User: The target is a coiled coil domain-containing protein from Candidatus Accumulibacter aalborgensis.

Target sequence: MSTRRDEYIEKMKLQLDDVNAKMSALEAKAQEAKAGAHEKYQAEMAKLREQSQLAIAKLDELRAAGEDSWETMVAEMEKLRDAFIRSFHYFKSQI

Starting nanobody, numbered sequentially along the chain: QVQLQESGGGLVQAGGSLRLSCAASGTIVSIDTSGWYRQAPGKERELVAGIYIYGVTRYADSVKGRFTISRDNAKNTVYLQMNSLKPEDTAVYYCAVGKGISGLGLRDFDYWGQGTQVTVSS

Here is the predicted structure of the unmutated complex.
Amino acid sequence: MSTRRDEYIEKMKLQLDDVNAKMSALEAKAQEAKAGAHEKYQAEMAKLREQSQLAIAKLDELRAAGEDSWETMVAEMEKLRDAFIRSFHYFKSQI
Amino acid sequence: QVQLQESGGGLVQAGGSLRLSCAASGTIVSIDTSGWYRQAPGKERELVAGIYIYGVTRYADSVKGRFTISRDNAKNTVYLQMNSLKPEDTAVYYCAVGKGISGLGLRDFDYWGQGTQVTVSS
């Protein structure tokens, strides 16, 4: 097993775990919104949940990949991580 | 605080079907990220199927098209429907549940069942 592969997976998992640990607090704020904003915030939470799930699932796929193929997945993995993290921070700033 | 109990294992002829159930009890509101792992004698525990907190599923290549994972949060239960069983599917099957948003890796799960034996004869 490559130590580069293991280090990449560990670093990526830590980045996702950091944001995902904060998701429950964000969801609670979205559910407490007044009626006028409630549906909008629930729609944004649904999109954010999907982005989180796509990133987590891609990391599981990368973890399952062999040494010959894991690096081909890095570009997509980083796109999914970045989309999730940017969306999380943007939505947190709006509520 | 959460306990998982698998059931539905047993002896079945090749080509047959089994449905595993994993009932969660204790301090639990819903089944979050969950999955089924299996371990054959002398082999490492491997992921069979998983379902993420928001509903996406994942399967080992060896079981795709034959196995289906599902969950019923009204009953706090996770299921594994196993069709077209092969001798290679013989193993102890373990249910696992993770709190909240998590992956399907061995170290992502917080709670594990005791396992149920599945034996497929030819």
């Amino acid at each position: 097993m490559s130590t580069r592969r293991d280090e990449y997976i560990e670093k990526m998992k830590l980045q996702l775990d950091d944001v995902n640990a904060k998701m429950s607090a964000l969801e609670a704020k979205a559910q407490e919104a007044k009626a006028g904003a409630h549906e909008k915030y629930q729609a944004e939470m649904a999109k954010l949940r999907e982005q989180s799930q796509l990133a987590i699932a891609k990391l599981d796929e990368l973890r399952a990949a062999g040494e010959d193929s894991w690096e081909t997945m890095v570009a997509e993995m980083e796109k999914l991580r970045d989309a999730f993290i940017r969306s999380f921070h943007y939505f947190k700033s709006q509520i | 605080q959460v306990q998982l109990q698998e059931s539905g294992g047993g002896l079945v002829q090749a080509g047959g079907s089994l449905r595993l159930s994993c009932a969660a009890s204790g301090t639990i509101v819903s089944i979050d990220t969950s999955g089924w792992y299996r371990q054959a004698p002398g082999k490492e525990r491997e992921l069979v199927a998983g379902i993420y907190i928001y509903g996406v599923t994942r399967y080992a290549d060896s079981v795709k098209g034959r196995f289906t994972i599902s969950r019923d949060n009204a009953k706090n239960t996770v299921y594994l429907q196993m069709n077209s069983l092969k001798p290679e599917d013989t193993a102890v099957y373990y249910c696992a549940v993770g709190k909240g948003i998590s992956g399907l890796g061995l170290r992502d799960f917080d709670y594990w069942g005791q396992g149920t034996q599945v034996t497929v004869s030819s």

Expert: All structures and changes in binding discussed here are computed predictions, with no measurement to confirm them.

User: Tyr54Leu + Gly103Glu would impair recognition of the target. True?

Expert: True, predicted recognition is severely impaired. In the starting nanobody, Tyr54 in CDR2 rests against the target's Arg49 and Gln53, while Gly103 in CDR3 grazes the target's Ile56 and Asp60. The variant has no reliable pose. Losing the aromatic ring or bringing a negative charge near that aspartate could each be responsible.

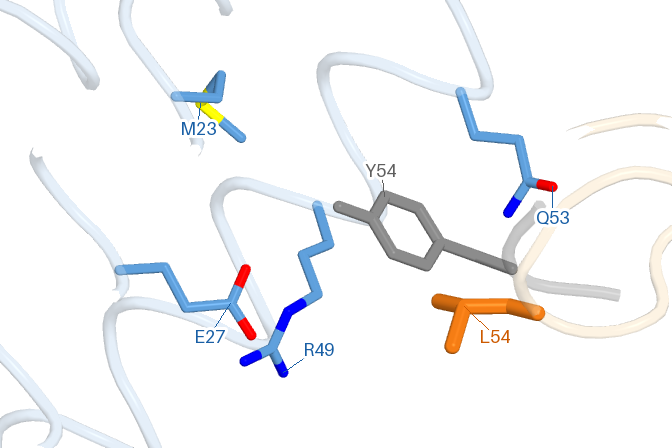
Tyr54Leu laid onto the earlier pose by target Met23, Glu27, Arg49 and Gln53, with the old side chain gray, the new one orange and target residues blue. Dashes in these pictures mark polar contacts in a single prediction; the description keeps to bonds found in a majority of the models.

User: Would swapping the running best for the Val56Leu + Ser102Thr variant improve our hit against the target?

Expert: Yes, a large predicted improvement, making this the running best. In CDR2, Leu56 keeps valine's packing on the target's Gln53 and adds a backbone hydrogen bond to it. In CDR3, Thr102 only brushes the target's Ile56, as serine did, and now Lys13 too. The binder's Tyr52 also gains packing on target Asp60, and its Tyr54 a hydrogen bond to target Glu27. The slightly bulkier side chains may seat the loops better, though neither can be credited separately.

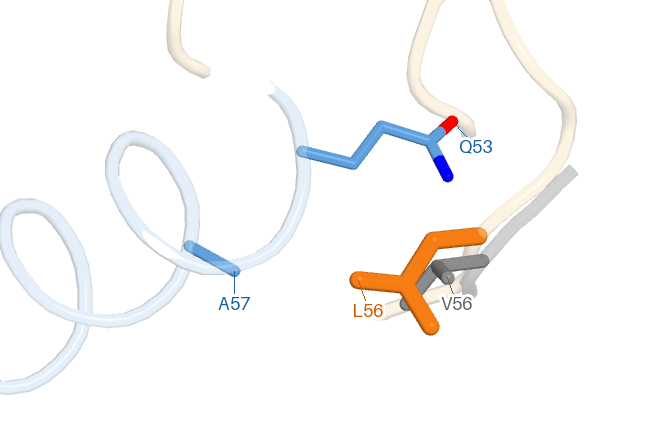
Val56Leu beside target Gln53 and Ala57.

User: Should I expect Tyr52Glu to boost binding?

Expert: No, expect a steep decline in modelled binding. Tyr52 in CDR2 lies across the target's Gln53, Ile56, Ala57 and Asp60, hydrogen bonding to that aspartate. With glutamate, no credible pose emerges. It probably fails to cover this partly nonpolar patch while setting one negative charge against another.

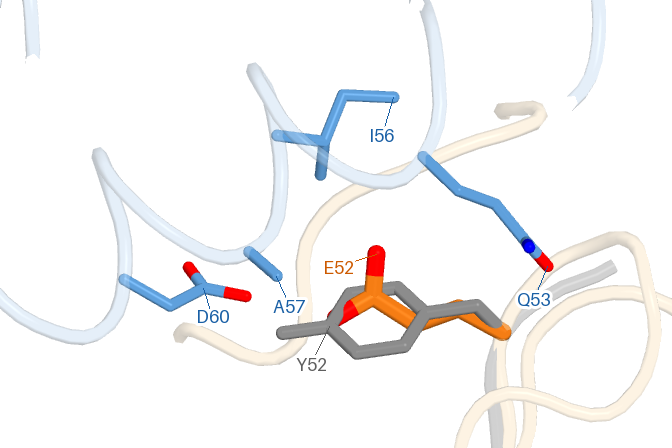
Tyr52Glu laid onto the earlier pose by target Gln53, Ile56, Ala57 and Asp60.

User: Does Tyr54Ser + Leu104Ile undermine what the running best already does well against the target?

Expert: Yes, it is predicted to undermine it badly. The binder's Ser54 hardly reaches target Gln53 and gives up tyrosine's contacts with target Glu27 and Arg49. The neighboring Gly55 and Leu56 lose their backbone hydrogen bonds to target Gln53. In CDR3, Ile104 retains leucine's backbone bond to target Asp60, so the much smaller side chain at 54 is the likelier cause.

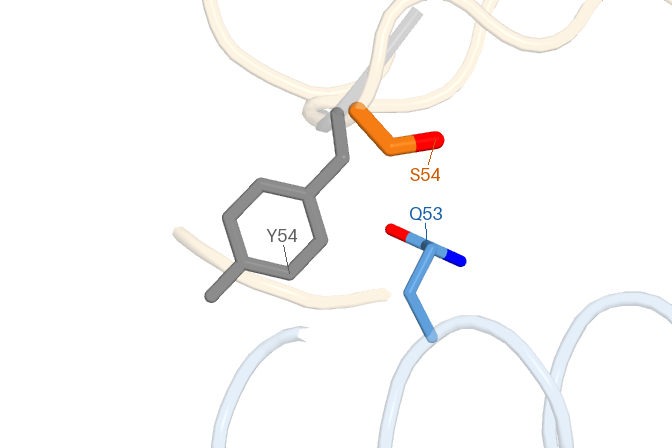
Tyr54Ser near target Gln53, with the old binder laid onto the new pose.

User: Asp108Asn would impair recognition of the target. True?

Expert: True, the prediction is impaired recognition. Asp108 in CDR3 forms salt bridges with the target's Lys13 and Arg63, whereas neutral asparagine only skims Lys13. Those attractions apparently outweigh any repulsion between the binder's aspartate and the target's nearby Asp60.

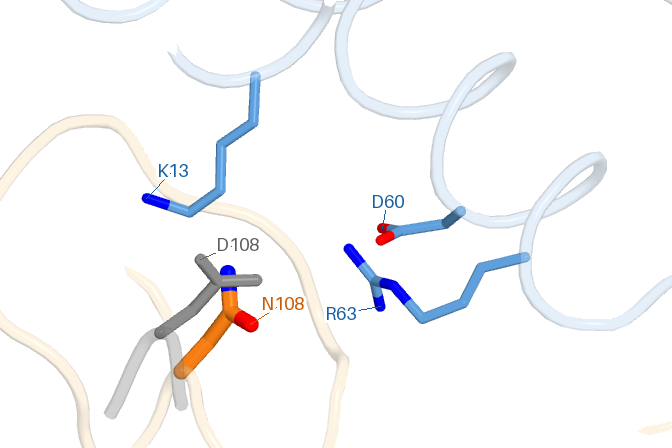
Asp108Asn with target Lys13, Asp60 and Arg63.

User: Would swapping the running best for the Tyr54Leu variant improve our hit against the target?

Expert: No, a predicted setback. Leucine still packs on the target's Arg49 and Gln53 and reaches Glu50, but it has no hydroxyl to bond with target Glu27. The binder's Gly55 and Leu56 also lose their backbone bonds to target Gln53. Nonpolar bulk seems to do only part of tyrosine's job.

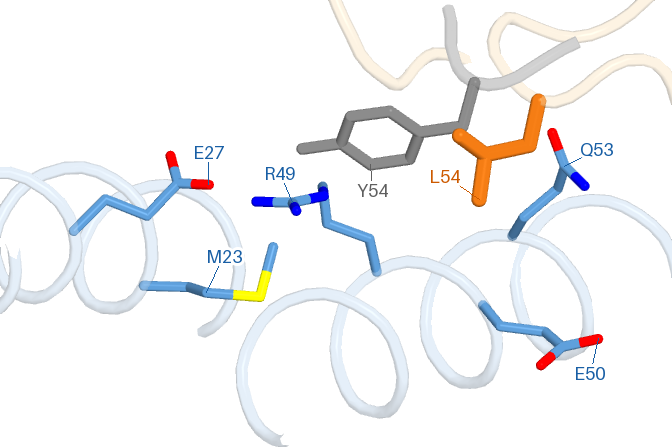
Tyr54Leu among target Met23, Glu27, Arg49, Glu50 and Gln53.

User: Should I expect Gly55Asp + Thr102Ser to boost binding?

Expert: No, expect a sharp drop, with no dependable pose predicted. In the running best, Gly55 bonds through its backbone to target Gln53, and Thr102 lightly touches target Lys13 and Ile56. The starting nanobody docks with Ser102, so suspicion falls on its new Asp55. Glycine may allow a backbone shape or close approach that aspartate hinders.

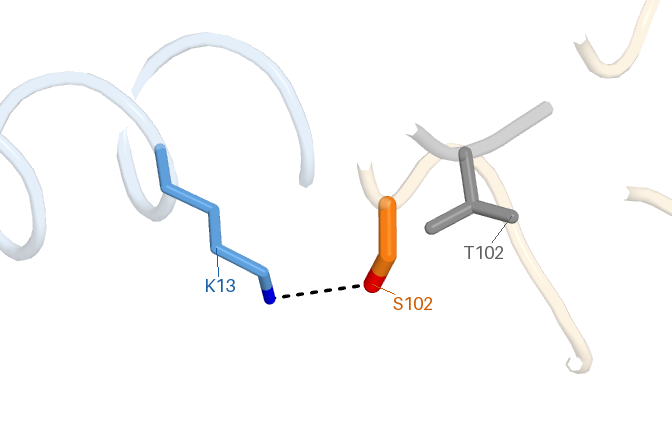
Thr102Ser near target Lys13.

User: Does Ile53Arg undermine what the running best already does well against the target?

Expert: No, it builds on it in the predictions and becomes the running best. Ile53 in CDR2 scarcely meets the target's Gln53, but arginine, a long hydrogen bond donor, reaches the backbone of target Asn20. The pose shifts: the binder's Leu56 gains packing on target Ile56 and Ala57, and its Arg58 forms a salt bridge with target Asp60. These gains seem to outweigh the losses, which include the binder's Ile101 packing on target Met23 and its Leu104 backbone bond to target Asp60.

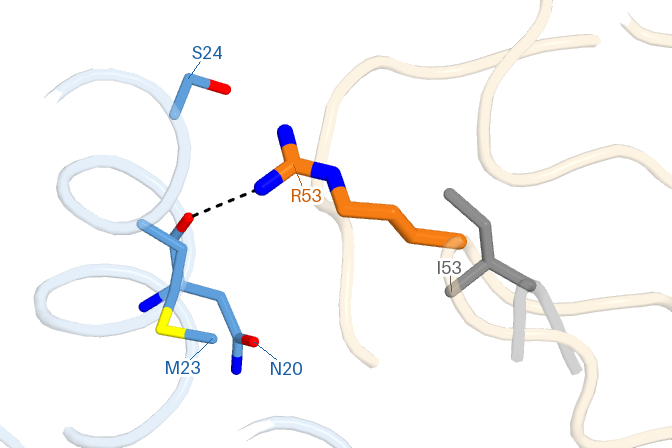
Ile53Arg beside target Asn20, Met23 and Ser24.

User: Leu104Arg would impair recognition of the target. True?

Expert: True, modelled recognition suffers. The binder's Leu104 now has no lasting target contact, and arginine merely brushes target Ile56. Yet the pose moves, costing the binder's Arg53 its bond to target Asn20 and its Tyr54 the packing on target Met23 and Glu27. Contacts gained around target Gln53 and Ala57 apparently do not compensate.

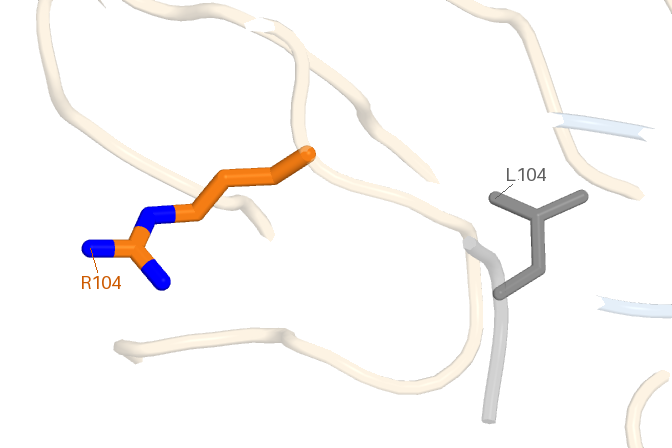
Leu104Arg with the old binder laid onto the new pose and no target residue close enough to draw.

User: Would swapping the running best for the Gly100Ser + Gly105Ser variant improve our hit against the target?

Expert: No, a major predicted setback. In CDR3, Gly100 grazes the target's Asp17 and Asn20, and serine gains a hydrogen bond to that aspartate. The binder's position 105 makes no stable contact either way, while its Tyr54 loses packing on target Glu27. These contacts hardly explain so large a drop; the loop may need its glycines' flexibility.

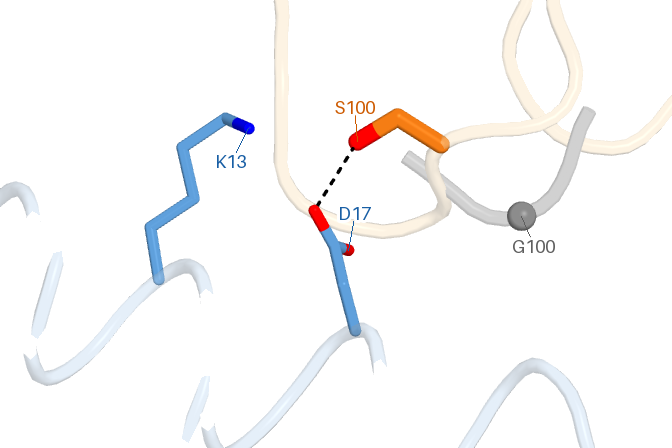
Gly100Ser near target Lys13 and Asp17.

User: Should I expect Ile101Tyr to boost binding?

Expert: No, expect a large decline in predicted binding. Ile101 in CDR3 has only a glancing contact with target Asp17, while tyrosine packs on target Asn20. That extra contact does not explain the result. Perhaps the ring is awkward to accommodate so near where the binder's Arg53 bonds.

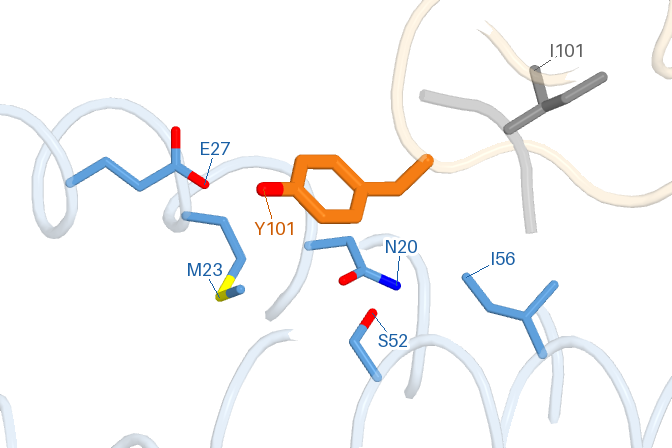
Ile101Tyr near target Asn20, Met23, Glu27, Ser52 and Ile56, with the old binder laid onto the new pose.

User: Does Ile101Tyr + Gly105Ser undermine what the running best already does well against the target?

Expert: Yes, the computed loss is severe. The binder's Tyr101 again lies against target Asn20, and Ser105 makes faint contact with target Asp60 and Arg63, which glycine does not. The binder's Arg53 loses its bond to target Asn20, and its Thr102 a backbone bond to target Asp17. Tyrosine alone already causes a large drop, so serine's share is unclear.

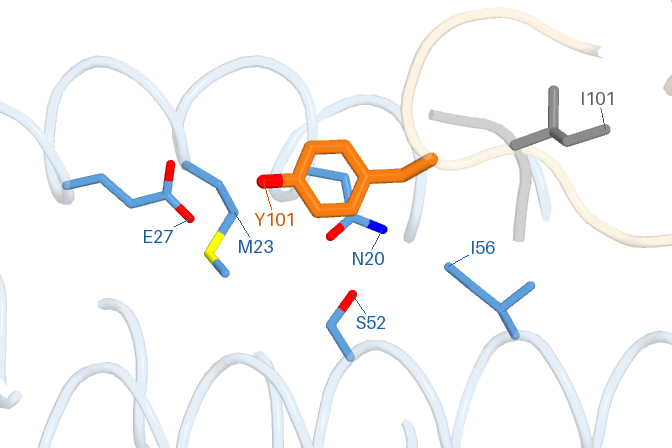
Ile101Tyr by target Asn20, Met23, Glu27, Ser52 and Ile56, with the old binder laid onto the new pose.

User: Gly98Ala + Ile101Tyr would impair recognition of the target. True?

Expert: True, recognition is predicted to weaken. Neither glycine nor alanine at CDR3 position 98 holds a target contact, and Tyr101 once more packs on target Asn20. The binder's Leu56 comes away from target Ile56, and its Thr102 loses a backbone bond to target Arg63. The decline is milder than with tyrosine alone, for reasons the contacts do not reveal.

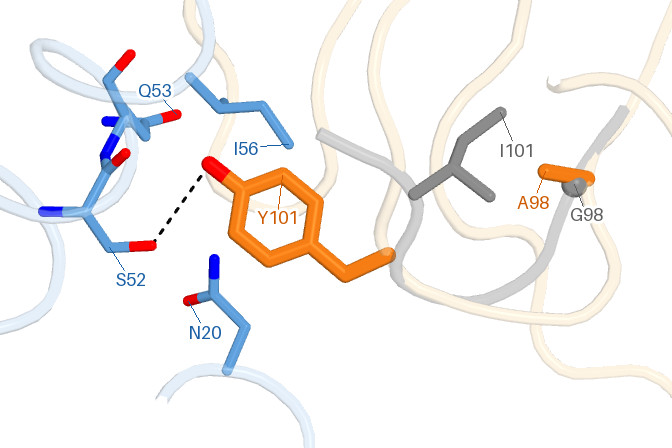
Ile101Tyr and Gly98Ala with target Asn20, Ser52, Gln53 and Ile56, the old binder laid onto the new pose.

User: Would swapping the running best for the Arg58Lys + Thr102Val variant improve our hit against the target?

Expert: No, the model points to a serious setback. In the running best, Thr102 now nestles against the target's Leu16, Asp17, Asn20 and Ile56. It bonds to target Asp17 through side chain and backbone, and to target Arg63 through backbone. Valine, similar in shape but lacking the hydroxyl, keeps only a slight touch on target Ile56. In CDR2, Lys58 loses arginine's salt bridge to target Asp60, and the pose shifts. Both losses could contribute.

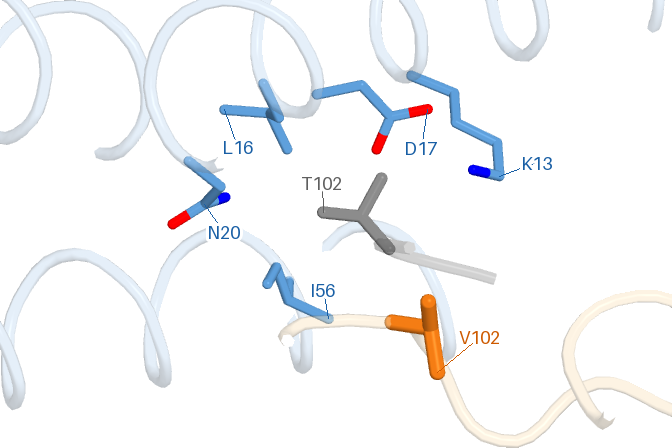
Thr102Val among target Lys13, Leu16, Asp17, Asn20 and Ile56.

User: Should I expect Ile28Thr + Arg58Tyr to boost binding?

Expert: No, expect about the same predicted binding, so the running best stays. CDR1 position 28 has no persistent target contact with either residue. The binder's Tyr58 trades the salt bridge for packing on target Asp60 and Glu61. As the pose shifts, the binder's Arg53 and Leu56 lose contacts while its Tyr52, Tyr54 and Ile101 gain some. The exchange seems roughly even, suggesting that the salt bridge is replaceable.

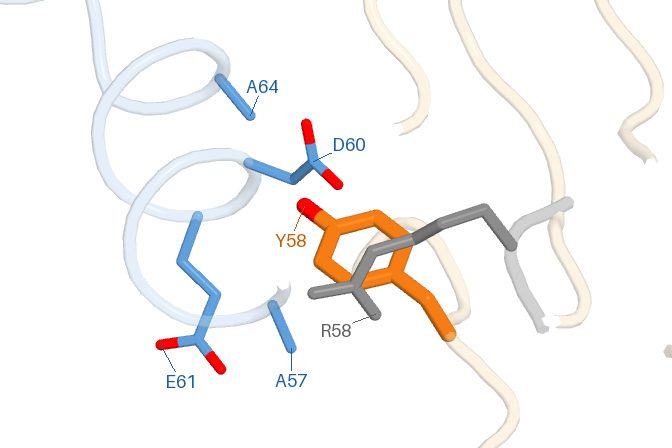
Arg58Tyr beside target Ala57, Asp60, Glu61 and Ala64.

User: Does Tyr54Asn + Arg58Lys undermine what the running best already does well against the target?

Expert: Yes, predicted binding falls heavily, and no trustworthy pose remains. The binder's Tyr54 spans target Met23, Glu27, Arg49 and Gln53, and its Arg58 pairs with target Asp60. Asparagine is probably too small to cover tyrosine's patch, though lysine may share the blame.

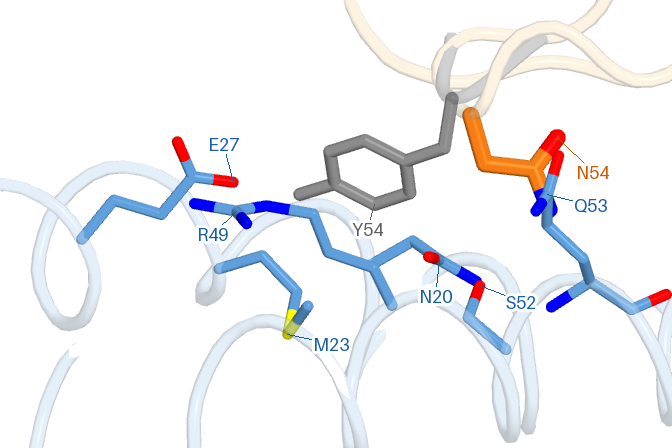
Tyr54Asn laid onto the earlier pose by target Asn20, Met23, Glu27, Arg49, Ser52 and Gln53.

User: Gly100Ser would impair recognition of the target. True?

Expert: True, computed recognition is weaker. The binder exchanges glycine's light contacts with target Asp17 and Asn20 for serine's light contact with target Lys13. That small difference explains little, so loop shape may matter. The drop is smaller than when Gly105Ser accompanies it, suggesting that both glycines help.

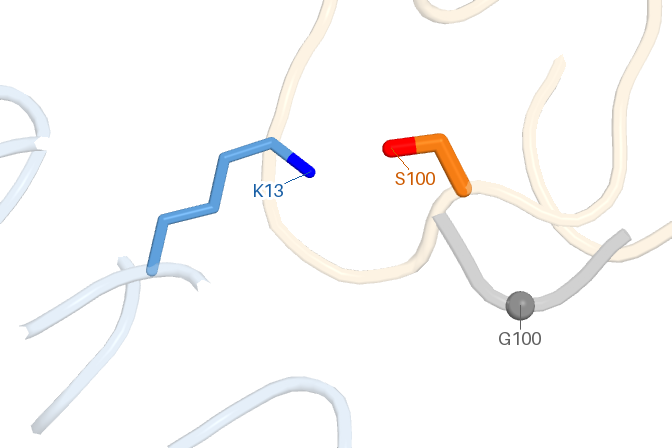
Gly100Ser near target Lys13, with the old binder laid onto the new pose.

User: Which design is best overall?

Expert: The nanobody carrying Ile53Arg + Val56Leu + Ser102Thr, which is predicted to bind far better than the start and has a confidently modelled interface.

Its sequence: QVQLQESGGGLVQAGGSLRLSCAASGTIVSIDTSGWYRQAPGKERELVAGIYRYGLTRYADSVKGRFTISRDNAKNTVYLQMNSLKPEDTAVYYCAVGKGITGLGLRDFDYWGQGTQVTVSS

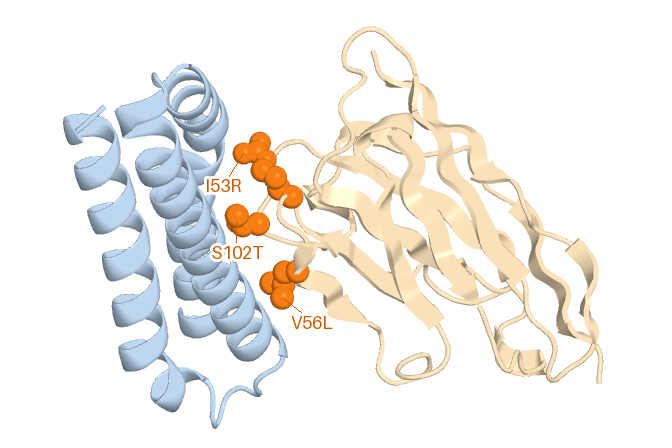
The whole final complex, with the target pale blue, the binder pale orange and side chains that differ from the start as orange spheres.

User: What does this target want from a binder?

Expert: The predictions favor a CDR2 that covers the target's helical surface and hydrogen bonds along it. That means tyrosines at binder positions 52 and 54, whose rings pack and whose hydroxyls reach target Asp60 and Glu27. Arginine at 53 reaches the backbone of target Asn20, while glycine at 55 and leucine at 56 hold target Gln53. Position 58 suits arginine against target Asp60, though tyrosine appears tolerated.

In CDR3, they favor threonine at 102, both packing and bonding around target Asp17, and a negative charge at 108 for target Lys13. They disfavor glutamate at binder position 52, smaller replacements for its Tyr54, tyrosine at 101, arginine at 104 and serine in place of its Gly100, and probably Gly105. An added contact alone is a poor guide, since several substitutions gain one while predicted binding falls.